The surface this binder covered was almost entirely helical. It belonged to a MarR family DNA-binding transcriptional regulator from Eubacteriales, and it mixed aromatic and aliphatic side chains with patches of charge. The binder was a minibinder of 94 residues. Every structure I describe, and every rise, fall or standstill in binding, was computed rather than measured.

The target sequence: MPDMPVGILLAQIKQLQGRIIEKKLKAYSSQDLNGSQINILYQLWLEDNITISQLSTRTNLANTTLTTMLDRLEKQGQIIRHRNENNRREIRIQLTDSAKNLRKDSNLVLQEMHEINFNGFTNEEEDLVYSLLLRMKQNLENEDGIYGHKK

The starting design: SLEAPLESASAARPVWNAVVELFATDEKGDSEPILQELIKKSAERAGVEEEAAKKLVRDLMLGNPPQVLTPEQLKFFRELAKELQKVLAERAAQ

The binder's first helix ran from the target's acidic Glu126 and Asp127 toward its basic Arg103 and Lys104. The third helix lay against target Tyr42 and Leu46, and the loop after it reached target Leu134 and Lys137. Each trial made a substitution in the best design so far, which I'll call the reference.

We began with E21M, in the first helix, where the binder's Glu21 only grazed target Gln111. On a quick pass, the prediction was that it helped binding a great deal, and it became the reference. Met21 packed against Gln111, while binder Met61 gained a backbone hydrogen bond to target Tyr42. Binder Val20 lost touch with Gln111, and binder Arg58 lost its salt bridge to target Glu47. The benefit may have come from the new packing, or simply from removing an acid here.

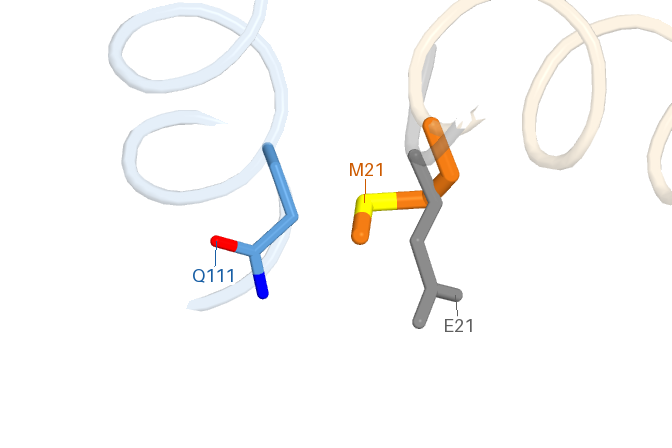
E21M beside target Gln111, with the old side chain in gray, the new one in orange and the target's residues in blue. In every panel, a dashed line is a polar contact in that particular model; the text goes by what most predictions agree on, which may be fewer bonds.

Next came L6S, near the start of that helix, where Leu6 rested on target Asp127 and Leu128. Carrying L6S, the modelled complex appeared far less stable than the reference, so leucine stayed. The variant could not be placed reliably on the target. Presumably a small, polar serine could not supply leucine's nonpolar packing.

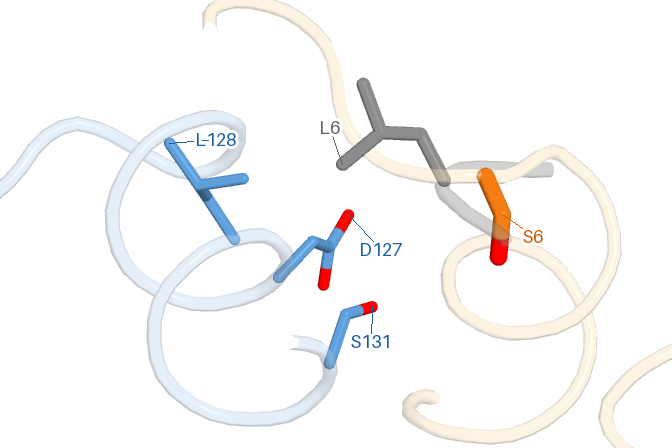
L6S with target Asp127, Leu128 and Ser131.

Q67H took us to the binder's loop, where Gln67 lay against target Leu134 and Arg135. It was predicted to be binding-neutral and was not kept. Histidine held on to Arg135 but let go of Leu134, suggesting that this particular contact with the leucine mattered little.

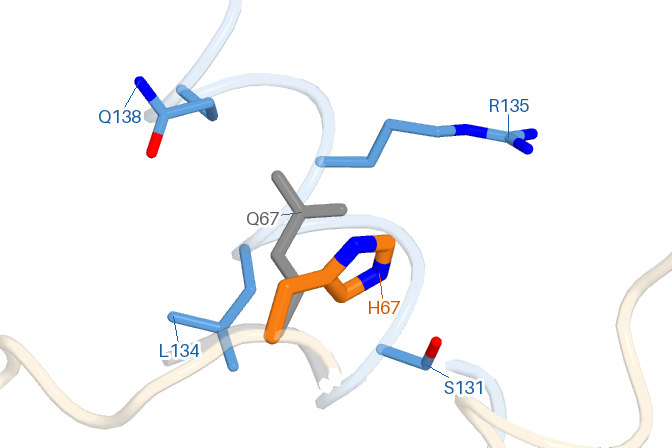
Q67H with target Ser131, Leu134, Arg135 and Gln138.

F23K changed the far end of the first helix, where Phe23 leaned on target Arg103 and Asn107. Under F23K, the computed affinity moved downward, and the reference stood. The binder sat differently: its Lys23 hydrogen-bonded to the backbone of target Leu46, its Trp16 met target Tyr42 and Tyr130, and its Val20 left target Asn107 and Leu110 for Tyr42. Binder Met21 also parted from target Gln111. The ring had probably held this end in place, on a basic patch ill-suited to lysine.

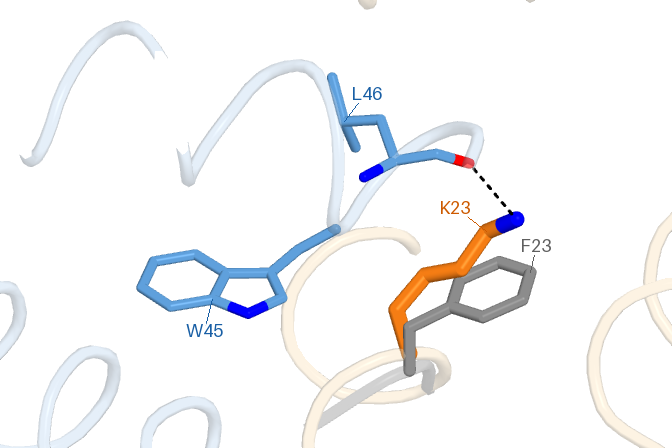
F23K with target Trp45 and Leu46, the old binder laid onto the new pose.

With L6Y we returned to the binder's Leu6 and its seat on target Asp127 and Leu128. The L6Y variant was predicted to bind far less tightly than the reference and was dropped. No dependable arrangement of the complex emerged. Since both serine and tyrosine fared badly, the site seemed to want a nonpolar side chain of about leucine's size.

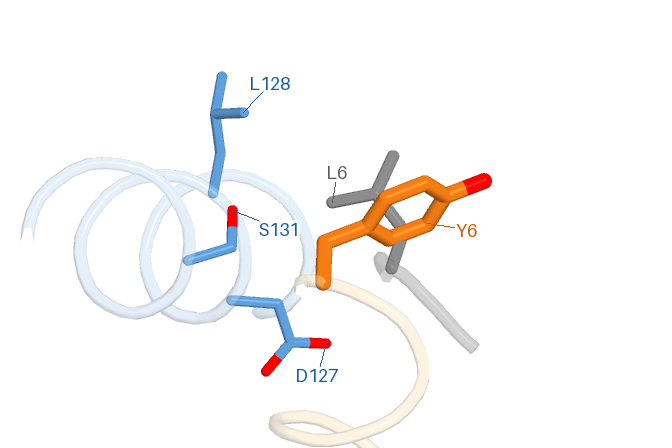
L6Y with target Asp127, Leu128 and Ser131.

E27D shortened Glu27, which reached from the loop after the first helix to form a salt bridge with target Lys104. A quick look at the prediction showed binding badly hurt, so glutamate remained. Yet Asp27 kept the bridge, and the binder even regained contacts with target Gln111, Glu47 and Tyr42. Reach may have mattered, but the contacts did not explain the loss.

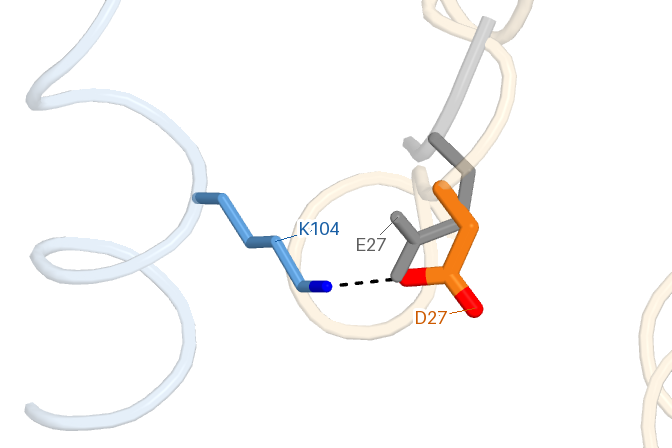
E27D beside target Lys104.

V20E put an acid in the first helix, where Val20 nestled against target Asn107 and Leu110. With V20E, the computed complex looked much less stable than the reference, which was retained. The modelling found no convincing way to seat the variant. A likely reason was the cost of stripping water from a carboxylate to press it against a leucine.

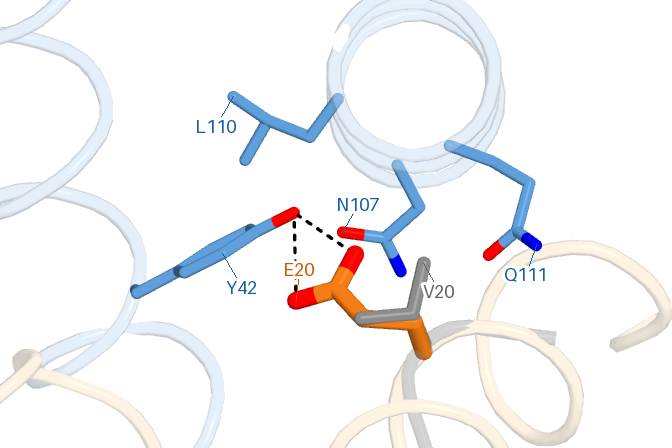
V20E with target Tyr42, Asn107, Leu110 and Gln111.

Q67N trimmed a carbon from the binder's Gln67, the loop residue lying on target Leu134 and Arg135. Q67N was neutral for predicted binding, and glutamine stayed. Asparagine merely brushed target Leu134 and Gln138, while binder Val20 regained target Gln111. Close packing at position 67 therefore seemed dispensable.

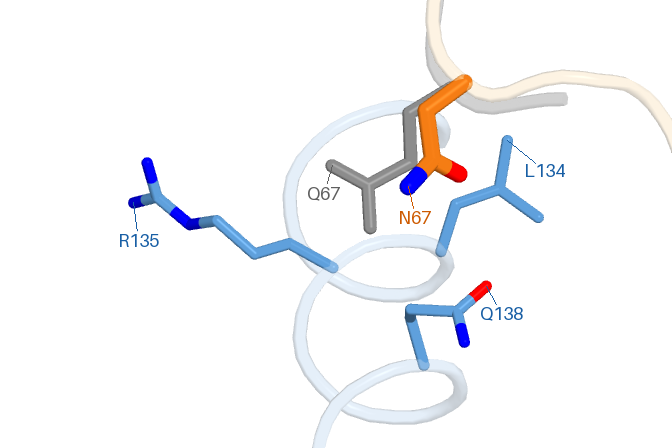
Q67N with target Leu134, Arg135 and Gln138.

R13N came in the middle of the first helix. There, Arg13 formed salt bridges with target Glu126 and Asp127 and lay against Glu126 and target Tyr130. Under R13N, the expected affinity fell sharply, and the substitution was discarded. There was no trustworthy bound structure to inspect, but a short, neutral asparagine presumably lacked both the reach and the charge to engage that acidic pair.

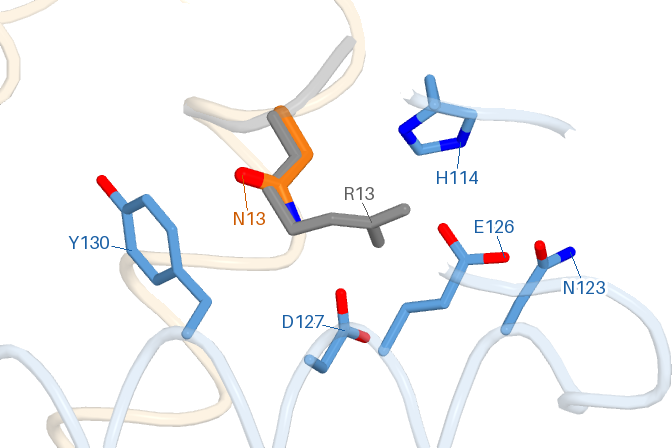
R13N with target His114, Asn123, Glu126, Asp127 and Tyr130, the variant laid onto the earlier design's pose.

Over in the third helix, L62F enlarged Leu62, which sat on target Tyr42 and Leu46. The L62F variant was modelled as binding about as tightly as the reference and was not carried forward. Phenylalanine kept both contacts and added target Gln43. Elsewhere, binder Val20 regained target Gln111, but binder Met61 lost its backbone hydrogen bond to Tyr42. There was apparently room for a ring, with no net reward.

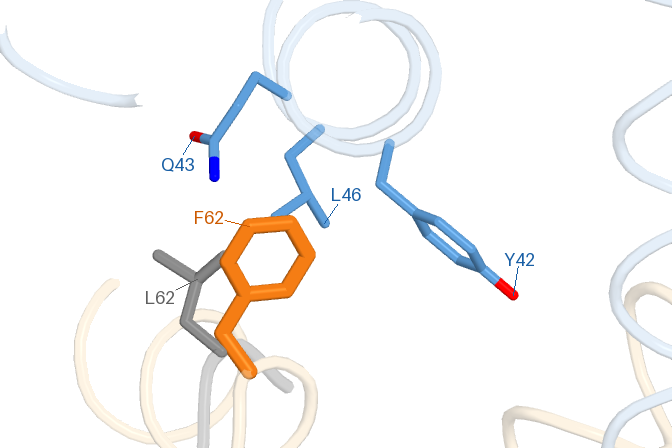
L62F with target Tyr42, Gln43 and Leu46.

P65L replaced the binder's Pro65, a loop residue resting on target Leu134. At a glance, the prediction said it helped binding, and it joined E21M in the new reference. Leu65 itself only skimmed target Tyr130 and Leu134, but binder Trp16 now packed against target His114, and binder Val20 against target Gln111. Perhaps exchanging a rigid proline for a flexible residue of moderate size let the whole binder settle better.

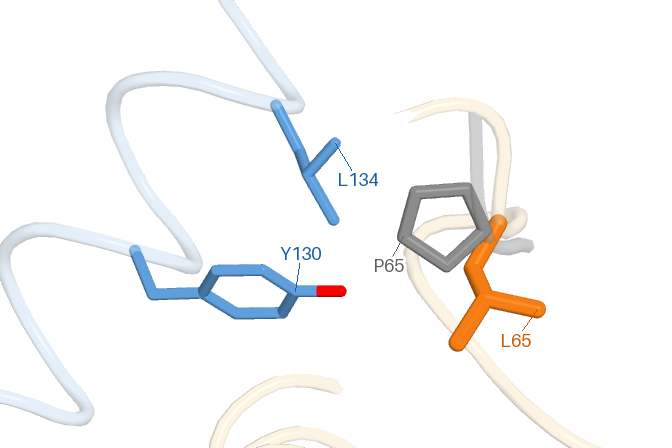
P65L with target Tyr130 and Leu134.

A9R lengthened Ala9, which faced out from the first helix onto target Asp127 and Tyr130. Carrying A9R, the predicted complex appeared far less stable than the reference, so alanine was kept. The variant found no well-defined position on the target. You might expect arginine to suit the nearby aspartate, but where a methyl group already made contact, there was probably no space for it.

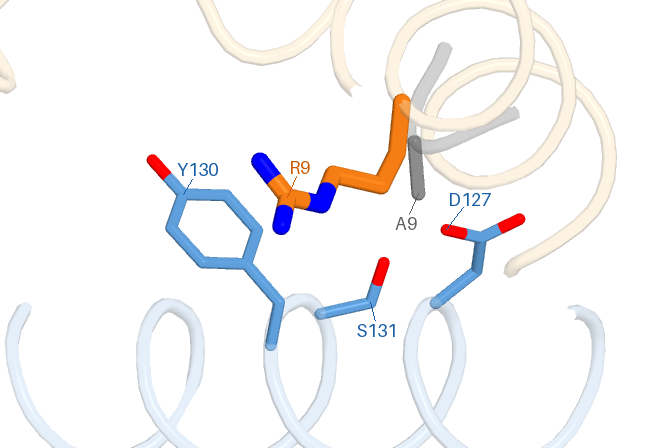
A9R with target Asp127, Tyr130 and Ser131.

L65F revisited the binder's Leu65, in light contact with target Tyr130 and Leu134. L65F was a large loss for computed binding, and leucine stayed. Phenylalanine actually packed against both target residues, so the contacts alone offered no explanation. One possibility was that fitting in the bulky ring strained the loop.

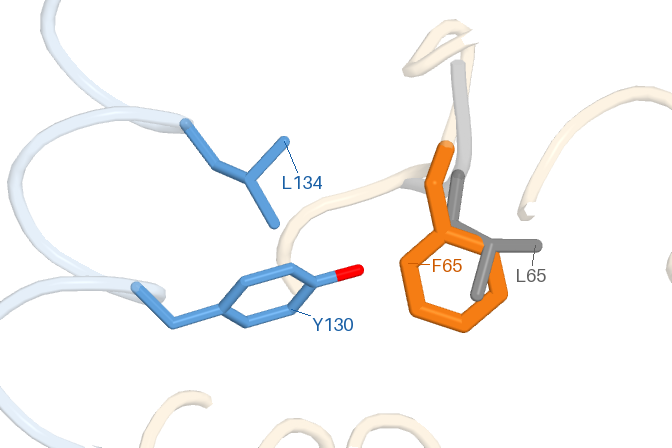
L65F with target Tyr130 and Leu134.

Q67E swapped amide for acid at the binder's Gln67, still lying on target Leu134 and Arg135. Under Q67E, the modelled affinity dropped steeply, leaving the reference unchanged. Glutamate stayed against Arg135 and even formed a salt bridge with it, while the binder's Arg58 came close to the target's own Arg58. That repulsion may have contributed, though it was hardly a full explanation. As histidine and asparagine had been tolerated, the negative charge at position 67 seemed the likelier problem.

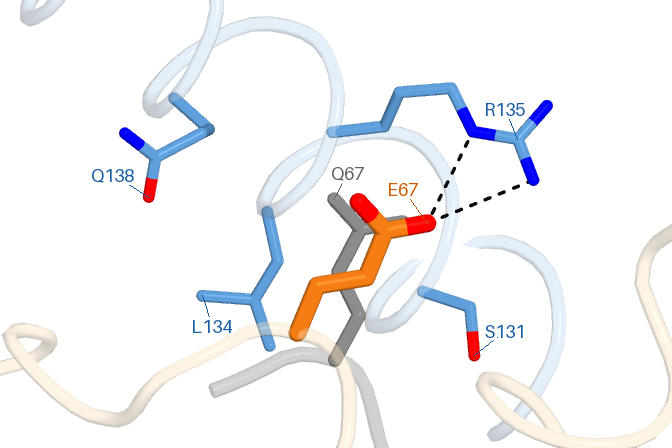
Q67E with target Ser131, Leu134, Arg135 and Gln138.

S10N altered Ser10 in the first helix, which just reached target Asp127. The S10N variant was predicted to bind much less tightly than the reference and was set aside. Asparagine touched Asp127 just as faintly. Farther off, binder Met61 lost its backbone hydrogen bond to target Tyr42, and the Arg58 side chains of the two proteins again drew together. The larger residue may have nudged the binder, but the local contacts did not account for so big a loss.

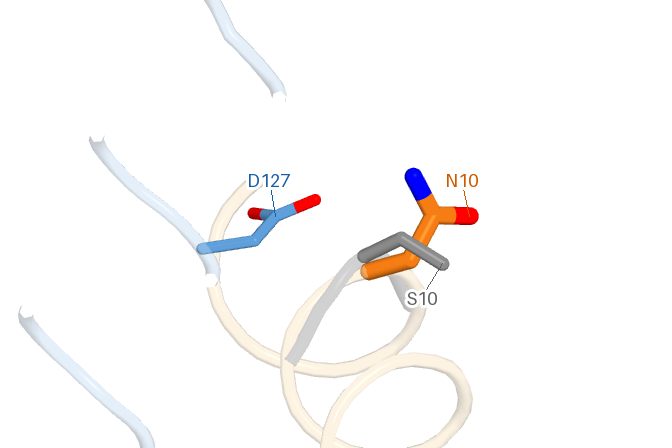
S10N beside target Asp127.

M21K put a positive charge in the first helix, where Met21 packed against target Gln111. On a quick pass, it seemed to help predicted binding, and it became the reference. Lys21 made only glancing contact with Gln111. In the third helix, Met61 traded its backbone hydrogen bond to target Tyr42 for packing, and Leu62 shifted from Tyr42 to target Gln43. The two Arg58 residues were close here too, so that proximity was evidently tolerable. Methionine and lysine both improved on glutamate, which suggested that shedding the negative charge mattered more than packing on Gln111.

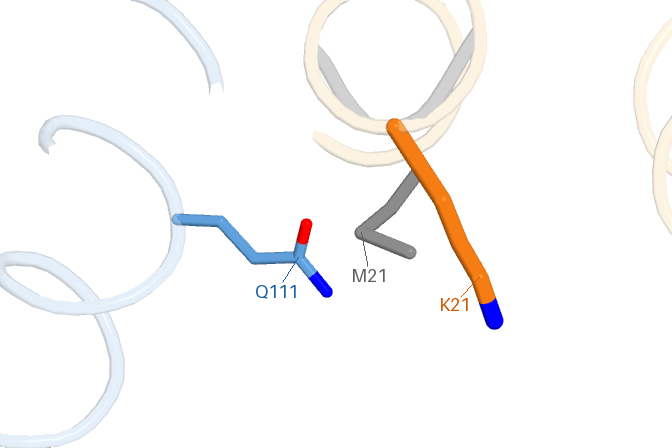
M21K beside target Gln111.

That left E21K+P65L as the best design overall. It was predicted to bind far better than the start, and its interface was modelled with confidence.

The final sequence: SLEAPLESASAARPVWNAVVKLFATDEKGDSEPILQELIKKSAERAGVEEEAAKKLVRDLMLGNLPQVLTPEQLKFFRELAKELQKVLAERAAQ

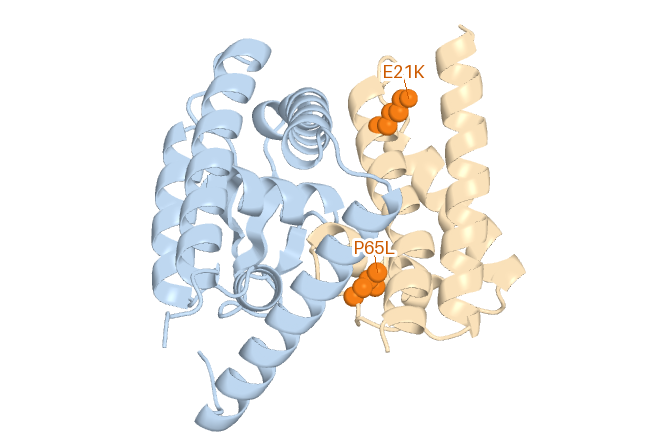
The whole final complex, with the target in pale blue, the binder in pale orange and the side chains of E21K+P65L as orange spheres.

So what did this target want? Along the binder's first helix, the predictions favored a medium-sized aliphatic residue at position 6, small residues at 9 and 10, and arginine at 13 to meet target Glu126 and Asp127. Farther along, they favored a compact nonpolar residue at 20, lysine or, less so, methionine at 21, a ring at 23, and glutamate's full length at 27 opposite target Lys104. Binder position 62 accepted leucine or phenylalanine against target Tyr42 and Leu46, position 65 did best with leucine, and position 67 tolerated uncharged polar residues.

The things to avoid in the binder were acids at 20, 21 and 67, lysine at 23, shorter side chains at 6, 13 and 27, and extra bulk at 6, 9 and 10 or beyond leucine at 65. The predictions favored matching size and charge to each site, and an added contact, even a salt bridge, was no guarantee of a better design.